Student: The target is a HEPN domain-containing protein from Burkholderia: MSPLDFIEVARLLAASQNSEAAMRSAVSRAYYGALHNCNECVPKDFAPKAEEFVDASSHRAIIDAMERWGRQLVPRRTEAQQAARLISKLKRLRVQADYKVTTEWDVDASACIATAEKIVQLTTDASGKYCSRENG

The starting nanobody, numbered sequentially along its chain, is: QVQLVESGGGLVQAGGSLRLSCAASRSDIRLHFMGWYRQAPGKQRELVADIDTGGNTEYADSVKGRFTIARDNAKNTAYLQMNSLKPEDTAVYYCNALSFIGGLLDLWGQGTQVTVSS

Predicted starting complex, target first:
Amino acid sequence: MSPLDFIEVARLLAASQNSEAAMRSAVSRAYYGALHNCNECVPKDFAPKAEEFVDASSHRAIIDAMERWGRQLVPRRTEAQQAARLISKLKRLRVQADYKVTTEWDVDASACIATAEKIVQLTTDASGKYCSRENG
Amino acid sequence: QVQLVESGGGLVQAGGSLRLSCAASRSDIRLHFMGWYRQAPGKQRELVADIDTGGNTEYADSVKGRFTIARDNAKNTAYLQMNSLKPEDTAVYYCNALSFIGGLLDLWGQGTQVTVSS
């Protein structure tokens, strides 16, 4: 199973029923697809270290790693920077989708799915060609 | 075409205050995360503060307690109140508007210089 499978599930949820629960679930799946992709694409030198999980969630540790990647003098560092920014915003929307169930839901699940896809594209571009999601 | 125009930058002595404004045209900021980023010479652009559509805020650790982001939806403008300024706050400050409603829209202003003298 790959991160793209989560994003495909998000598409199916967004398309199958137009319920708020389905839309919230789509946002959550899109976010996890993007997050997992970031974790697999981030170079080993910038990957989270064990001590980062002591005082921070694995989500924050992965996002911090993306930010470290974007600060390096590497080809396409701008793509890593933008991926880090977008995943951070998508994380905040995922928190709303999963946990703020009594508030009005006006977030566009399709926009969140497109954002997850953009994060995948940006991390692919930033990694060059050896992200584990490329088959062939 | 939607545009963001920053204003309010300038030269200020350490300990002073500035208020940055970001006016949006042809778009309703109620639908956007509004954010301020900064880039110092020789450094990468970093998040300073943002505010989501519901008014929830995030701040960089280096500015917590000194800077406040706000939105005025009636004036279609986001603000960054910067108090107790330090020389290390010297940077070009950029406004960002990011929307997840009706598609992904990710807009940047041209930037405004803030210079804090010691």
């Amino acid at each position: 199973m790959s991160p793209l499978d989560f994003i495909e599930v998000a598409r199916l949820l967004a398309a199958s029923q137009n319920s708020e629960a389905a839309m919230r679930s789509a946002v959550s799946r899109a976010y996890y697809g993007a997050l997992h992709n970031c974790n697999e694409c981030v170079p080993k030198d910038f990957a989270p270290k064990a001590e980062e999980f002591v005082d921070a969630s694995s989500h924050r540790a992965i996002i911090d790693a993306m930010e470290r990647w974007g600060r390096q003098l590497v080809p396409r560092r701008t793509e890593a920077q933008q991926a880090a920014r977008l995943i951070s915003k998508l994380k905040r929307l995922r928190v709303q989708a999963d946990y703020k169930v009594t508030t009005e839901w006006d977030v566009d699940a399709s926009a969140c799915i497109a954002t997850a896809e953009k994060i995948v594209q940006l991390t692919t571009d930033a990694s060059g060609k050896y992200c584990s999601r490329e088959n062939g | 075409q939607v545009q963001l125009v920053e204003s309010g930058g300038g030269l200020v002595q350490a300990g002073g205050s500035l208020r940055l404004s970001c006016a949006a045209s042809r778009s309703d900021i109620r639908l956007h995360f509004m954010g301020w980023y900064r880039q110092a010479p020789g450094k990468q652009r970093e998040l300073v503060a943002d505010i989501d559509t519901g008014g929830n805020t995030e701040y960089a650790d280096s500015v917590k307690g000194r800077f406040t982001i706000a939105r005025d939806n009636a004036k279609n403008t986001a603000y960054l109140q910067m108090n107790s300024l330090k020389p290390e706050d010297t940077a070009v400050y950029y406004c960002n508007a990011l929307s997840f409603i009706g598609g992904l829209l990710d807009l940047w202003g041209q930037g405004t210089q803030v210079t804090v003298s010691s």

Tutor: Every structure and binding effect discussed here is a computed prediction, not a measurement.

Student: What does the first round, Asp50Trp/Asp52Glu/Leu104Gln, do to the nanobody?

Tutor: It is predicted to weaken binding greatly, so the starting design remains the running best. In the binder's CDR2, Asp50 forms salt bridges with target Lys89 and Arg92, and Asp52 with Arg92. Leu104, in CDR3, only grazes the target. The variant cannot be placed reliably, but replacing an acid with a bulky ring beside two positive charges is a plausible cause.

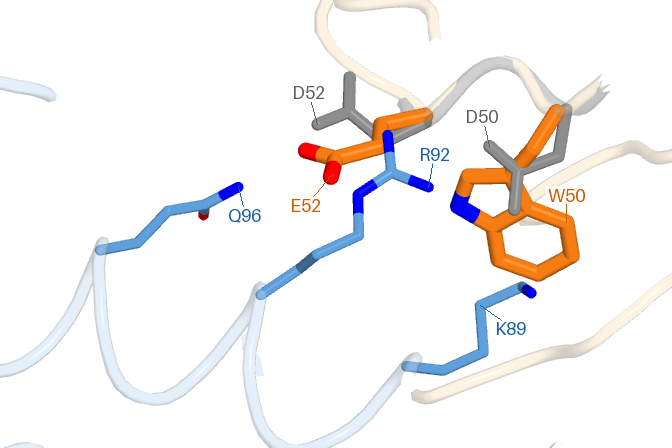
Asp50Trp and Asp52Glu are overlaid on the earlier pose near target Lys89, Arg92 and Gln96, with old side chains gray, new ones orange and target residues blue. Each close-up shows one of several predicted models, with close polar atoms joined by dashes; some don't hold up in repeat predictions, and the text doesn't count them.

Student: How does Phe100Ile/Gly102Pro fare?

Tutor: The pair is predicted to destabilize the complex and is dropped. Binder Phe100, in CDR3, rests against target Lys89, Leu93, Ala111, Cys112 and Thr115, while the backbones of Phe100 and Gly102 hydrogen-bond to target Asp108. The new arrangement is uncertain. Isoleucine may fill the ring's space poorly, or proline may distort the loop.

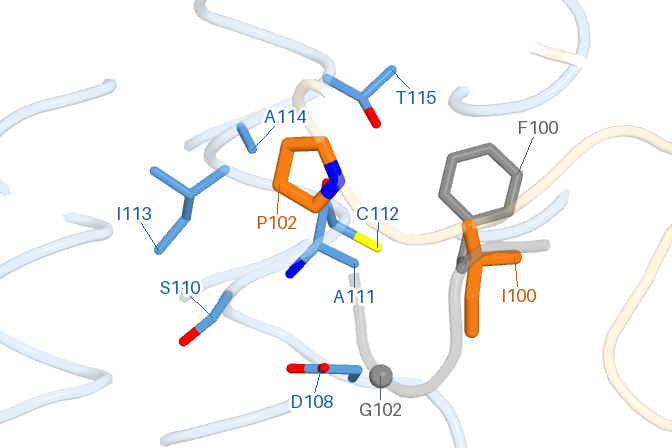
Phe100Ile/Gly102Pro is superimposed on the earlier pose beside target Asp108, Ala111, Cys112 and Thr115.

Student: And Asp52Asn/Leu104Ile?

Tutor: Binding is predicted to weaken, so neither swap stays. Binder Asn52 only brushes target Arg92, where aspartate made a salt bridge. Binder Ile104 settles against target Thr115, but Phe100 loses its contact with target Ala111. The cost could come from the missing charge or the shifted CDR3 packing.

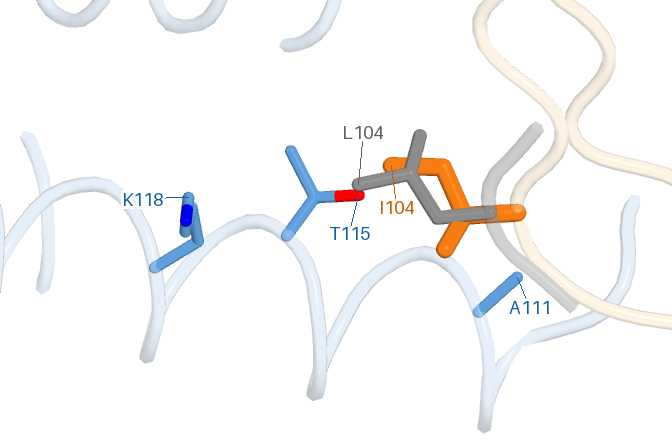
Leu104Ile is shown with target Ala111, Thr115 and Lys118.

Student: What comes of Asp50Trp/Gly102Tyr/Asp106Leu?

Tutor: This round is predicted to destabilize the complex severely and is discarded. It removes binder Asp50's salt bridges and also the binder's Asp106, a CDR3 residue that pairs with target Arg85 and hydrogen-bonds to Gln82. No dependable structure emerges. Losing acids opposite a basic helix probably hurts, though tyrosine in place of the flexible Gly102 could contribute.

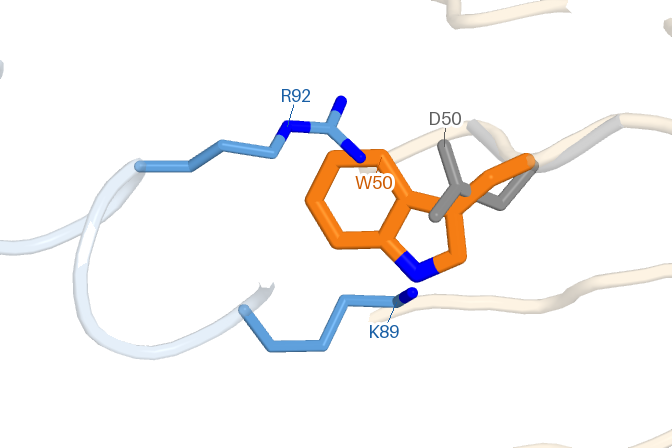
Asp50Trp is overlaid on the earlier pose next to target Lys89 and Arg92.

Student: What about Thr57Trp/Phe100Arg?

Tutor: Much weaker binding is predicted, and the running best is unchanged. Binder Thr57, in CDR2, has only a glancing contact with target Arg92, whereas Phe100 covers a largely nonpolar patch. Arginine would bring a positive charge onto that patch, near target Lys89. That looks unfavorable, although the variant's position is too uncertain to confirm it.

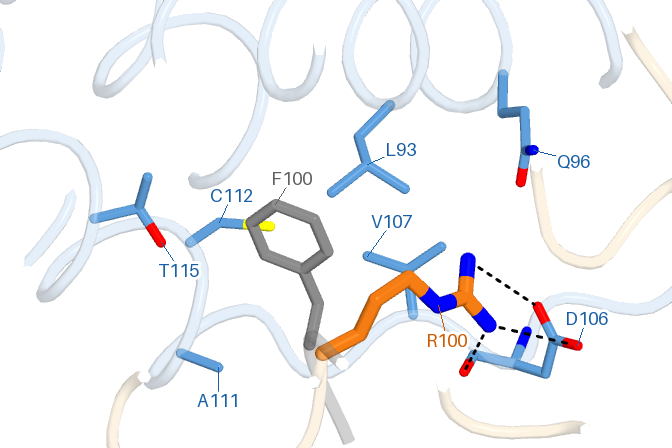
Phe100Arg appears among target residues including Leu93, Ala111, Cys112 and Thr115.

Student: Where does Asn96Asp/Asp106Gln lead?

Tutor: To a large predicted destabilization, so it is set aside. Both CDR3 residues hold target Arg85, Asn96 through a hydrogen bond and binder Asp106 through a salt bridge. The swaps in effect exchange the places of acid and amide. With no trustworthy model of the result, I can only infer that placement matters as well as net charge.

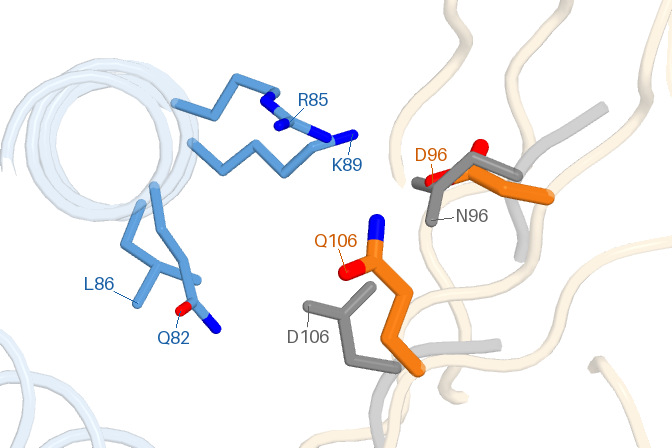
Asn96Asp/Asp106Gln is drawn with target Gln82, Arg85, Leu86 and Lys89.

Student: And Gly103Glu/Asp106Val?

Tutor: It is predicted to weaken binding sharply and is not kept. Valine cannot reproduce binder Asp106's polar links to target Gln82 and Arg85. The backbone of binder Gly103 bonds to target Asp108, so glutamate there might set two acids against each other. Both ideas are tentative because the variant has no clear docking position.

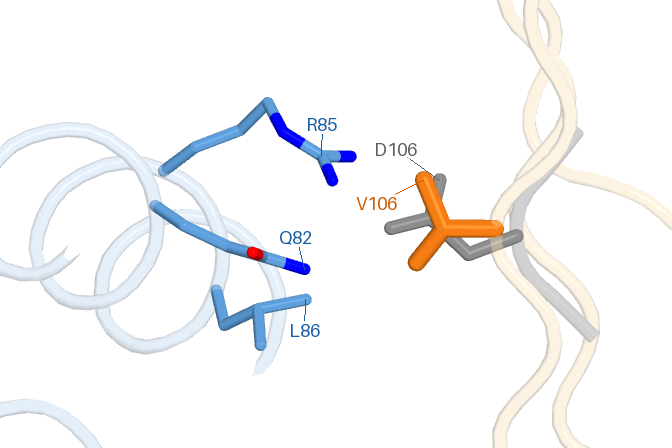
Binder Asp106Val is laid over the earlier pose near target Gln82, Arg85 and Leu86.

Student: How does Asn56Ala/Glu58Asp/Phe100Lys compare?

Tutor: The complex is predicted to be far less stable, so the starting design stays. In CDR2, Asn56 makes a backbone hydrogen bond to target Arg92, and Glu58 forms a salt bridge with it, which a shorter acid might struggle to keep. The new contacts are unresolved, but lysine at binder position 100, like arginine, would put charge on the nonpolar patch.

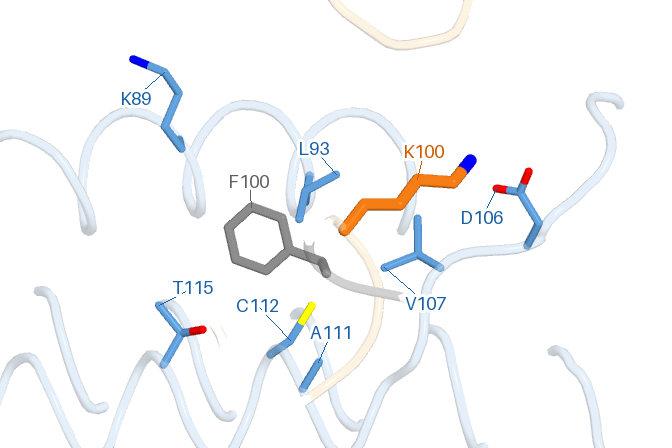
Phe100Lys is superimposed on the earlier pose by target Lys89, Leu93, Ala111 and Cys112.

Student: What happens with Arg30Lys/Leu104Phe?

Tutor: This pair is predicted to strengthen binding and becomes the running best. Binder Leu104 only skimmed target Ala111, Thr115 and Lys118. Phe104 lies against target Leu86, a contact that binder Leu98 gives up. Position 30, in CDR1, has no lasting contact before or after. The ring meeting a hydrophobic side chain seems the likelier contributor, but neither swap is tested alone.

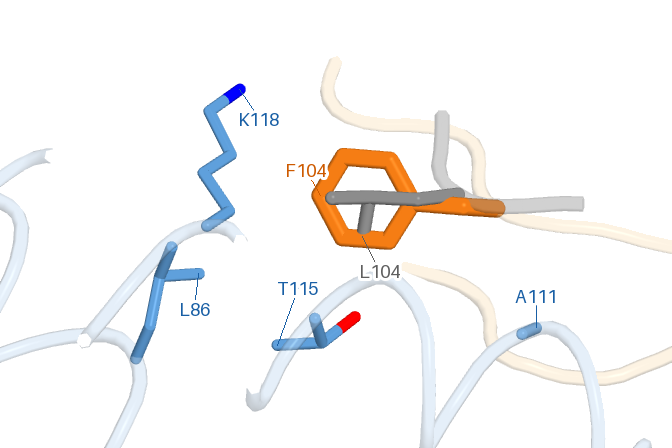
Leu104Phe is shown beside target Leu86, Ala111, Thr115 and Lys118.

Student: What does His32Asn do?

Tutor: It is predicted to stabilize the complex greatly, and it is carried forward. His32, in the binder's CDR1, had no consistent contact, and Asn32 just brushes target Leu93 and Val107, which hardly explains so large an effect. Elsewhere, binder Lys30 gains a salt bridge to the target's Asp106, while binder Asp52 loses its bridge to target Arg92. Perhaps the smaller side chain lets CDR1 settle closer.

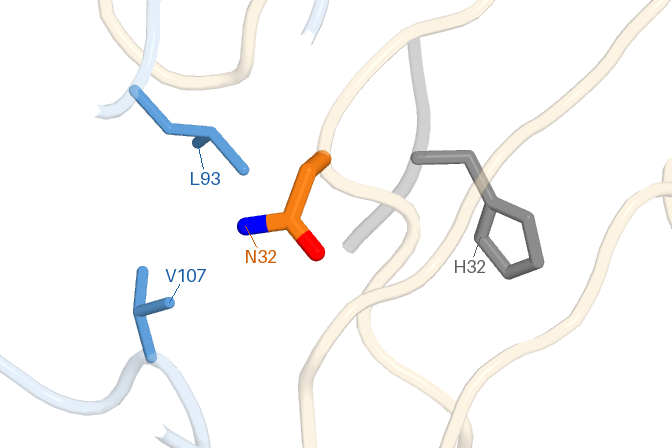
His32Asn appears with target Leu93 and Val107.

Student: And Lys30Asn/Phe100Asn/Gly102Gln?

Tutor: Predicted binding weakens steeply, so the swaps are dropped. Binder Asn30 loses the salt bridge to target Asp106. Binder Asn100 touches target Asp108 and Ala111 but gives up the ring's contacts with Leu93, Cys112 and Thr115. Binder Gln102 finds no regular partner, and Gly103 loses its bond to target Asp108. A small polar residue seems a poor substitute for the ring, though the damage may be shared.

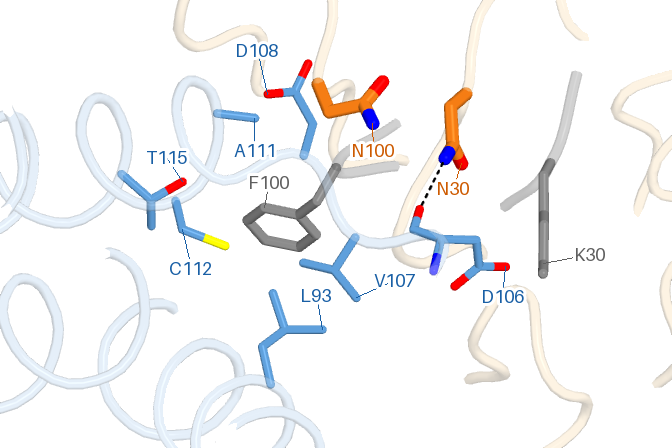
Lys30Asn and Phe100Asn are drawn near target Leu93, Asp106, Asp108 and Ala111.

Student: How about Asp52Ser/Gly102Pro?

Tutor: That is predicted to destabilize the complex, leaving the running best as it is. Binder Asp52 by now hydrogen-bonds to target Gln96, and serine loses that link. Binder Pro102 sits lightly against target Asp108 and Ala111, while neighboring Gly103 loses its backbone bond to Asp108. New hydrogen bonds from binder Tyr37 and Asn56 apparently do not compensate.

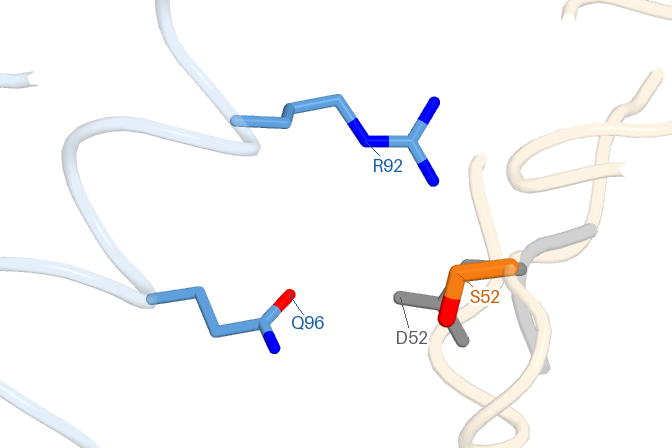
Asp52Ser is shown next to target Arg92 and Gln96.

Student: What is the effect of Ile101Thr?

Tutor: Predicted binding is about the same, so Ile101 stays. This CDR3 isoleucine leans on target Asp106, whereas threonine only grazes target Asp106 and Asp108. A hydrocarbon side chain against an acid may have little to lose.

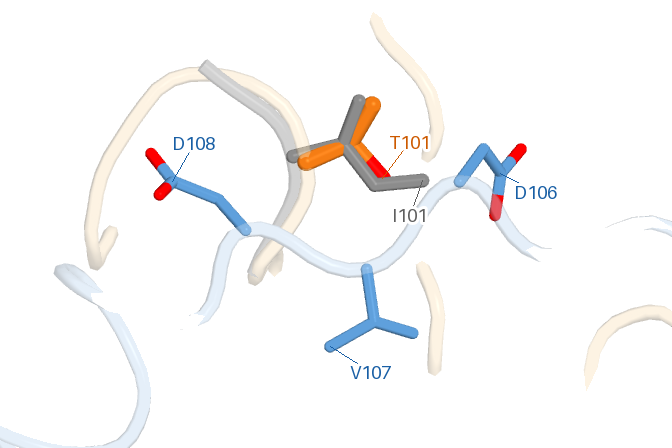
Ile101Thr appears beside target Asp106, Val107 and Asp108.

Student: And Ile101Ser?

Tutor: The predicted stability of the complex hardly moves, and isoleucine is again retained. Serine trades the packing contact for a hydrogen bond to the backbone of target Asp106. Together, these single swaps suggest that the position does not need hydrophobic bulk.

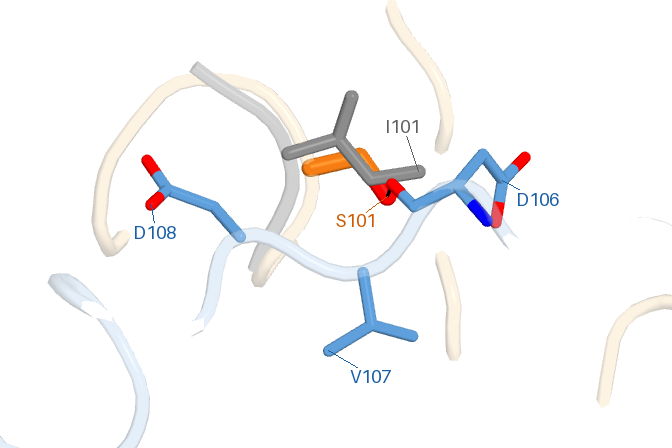
Ile101Ser is drawn with target Asp106, Val107 and Asp108.

Student: How does Leu31Phe/Leu98Met/Phe100Trp fare?

Tutor: It is predicted to strengthen binding, and all three swaps join the running best. Binder Trp100 covers target Lys89, Leu93, Ala111 and Cys112, keeps the backbone bond to Asp108, and hydrogen-bonds to Thr115. Tryptophan offers a broad ring with a polar NH, which may suit a nonpolar patch edged by threonine. Binder Met98 reaches target Arg85 as well as Lys89, and Asn32 now rests on target Leu93. Binder position 31 still makes no persistent contact. The credit cannot be assigned to any one swap.

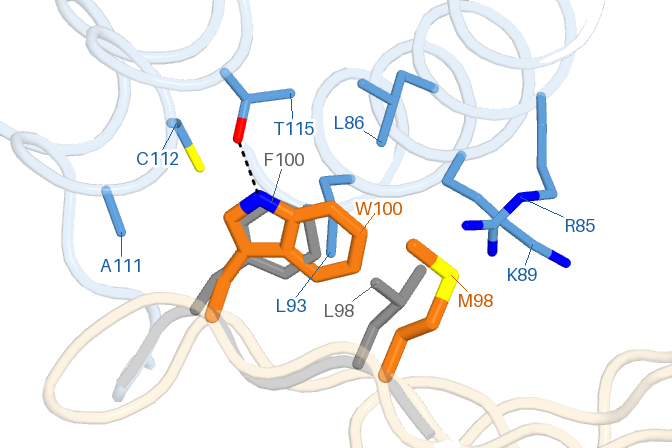
Leu98Met and Phe100Trp are shown with target Arg85, Lys89, Leu93, Cys112 and Thr115.

Student: What follows from Phe33Asp/Asp50Glu?

Tutor: A large loss of stability is predicted, so both are rejected. Binder Phe33, in CDR1, lies across target Lys89, Arg92 and Leu93, and aspartate replaces that packing with a salt bridge to Lys89. Binder Glu50 also pairs with Lys89 but loses Arg92, and binder Lys30 and Asn32 lose contacts too. Lysine and arginine have long hydrocarbon stems, and covering them may be worth more here than adding another acid.

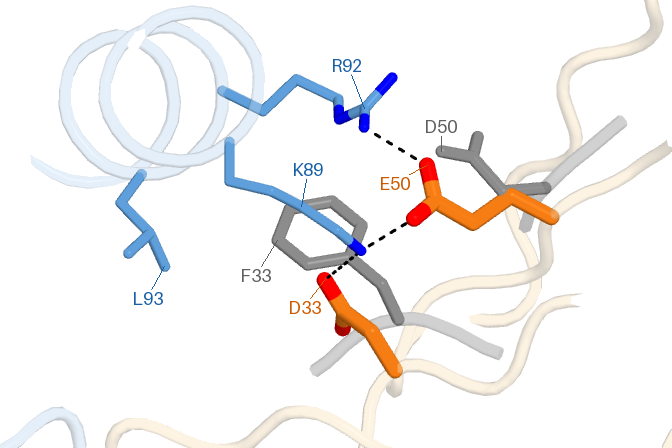
Phe33Asp/Asp50Glu appears against target Lys89, Arg92 and Leu93.

Student: And Asp52Gln/Thr57Tyr/Glu58Gln?

Tutor: These are predicted to leave binding essentially unchanged and are not adopted. Binder positions 52 and 57 touch the target only lightly, before and after. Gln58 loses the salt bridge to target Arg92 but still lies against it, while binder framework residue Gln44 gains a hydrogen bond to the backbone of target Gly70. The charge at 58 seems dispensable, unless the other changes mask its loss.

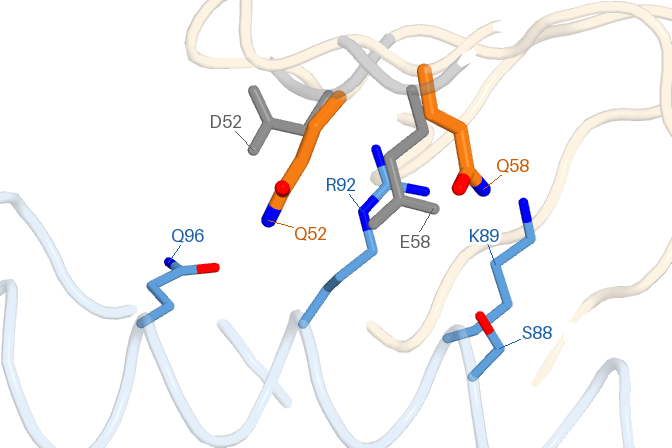
Asp52Gln and Glu58Gln are drawn near target Ser88, Lys89, Arg92 and Gln96.

Student: What about Asp50Glu/Asn56Asp/Trp100Asp?

Tutor: The combination is predicted to weaken binding drastically and is dropped. It lengthens the acid that bridges target Lys89 and Arg92, adds charge where binder Asn56 only skims Arg92, and removes the tryptophan ring. The variant cannot be positioned with confidence, but aspartate seems ill suited to the nonpolar patch, especially near target Asp108.

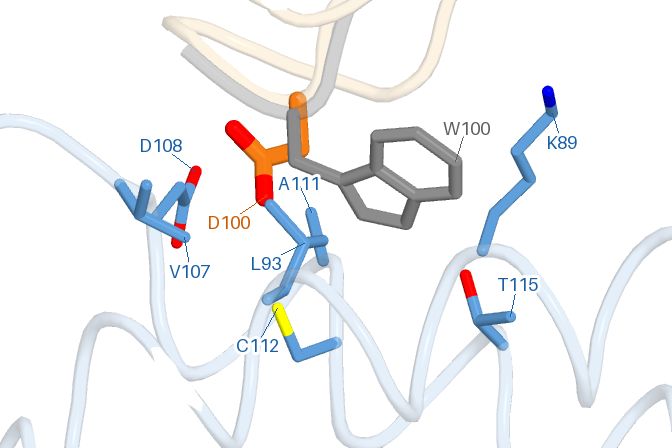
Trp100Asp is overlaid on the earlier pose among target Lys89, Leu93, Asp108, Ala111 and Thr115.

Student: Which design is best overall?

Tutor: The one carrying Arg30Lys/Leu31Phe/His32Asn/Leu98Met/Phe100Trp/Leu104Phe. It is predicted to bind far more strongly than the start, and its interface is modelled with confidence. Its sequence is: QVQLVESGGGLVQAGGSLRLSCAASRSDIKFNFMGWYRQAPGKQRELVADIDTGGNTEYADSVKGRFTIARDNAKNTAYLQMNSLKPEDTAVYYCNAMSWIGGFLDLWGQGTQVTVSS

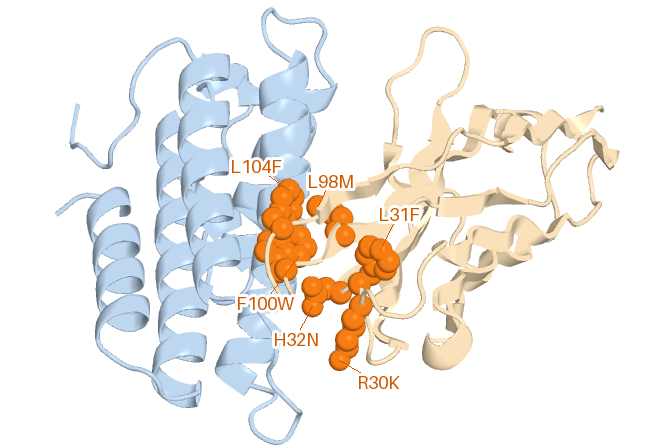
The whole final complex is shown with the target pale blue, the binder pale orange and the side chains that differ from the start as orange spheres.

Student: So what does this target want from a binder?

Tutor: The predictions favor aromatic packing alongside well-placed acids. Binder position 100 does best with a large ring, phenylalanine or tryptophan, over target Leu93, Ala111 and Cys112. Binder Phe33, Met98 and Phe104 extend the packing along the target helix from Arg85 to Leu93. That helix's positive charges are met by binder Asp50, at target Lys89 and Arg92, and by binder Asp106 and Asn96, at target Arg85. In CDR1, asparagine at 32 is the one gain traced to a single swap, and it comes with binder Lys30 reaching target Asp106.

Binder position 101 tolerates small polar residues, and 52, 57 and 58 accept at least one joint change. The predictions disfavor smaller or charged residues at 100, replacing binder Asp50, Asp106 or Phe33, and altering the glycines at 102 and 103 beside target Asp108. Those warnings all come from combined swaps, so they are firmer as patterns than for any one residue.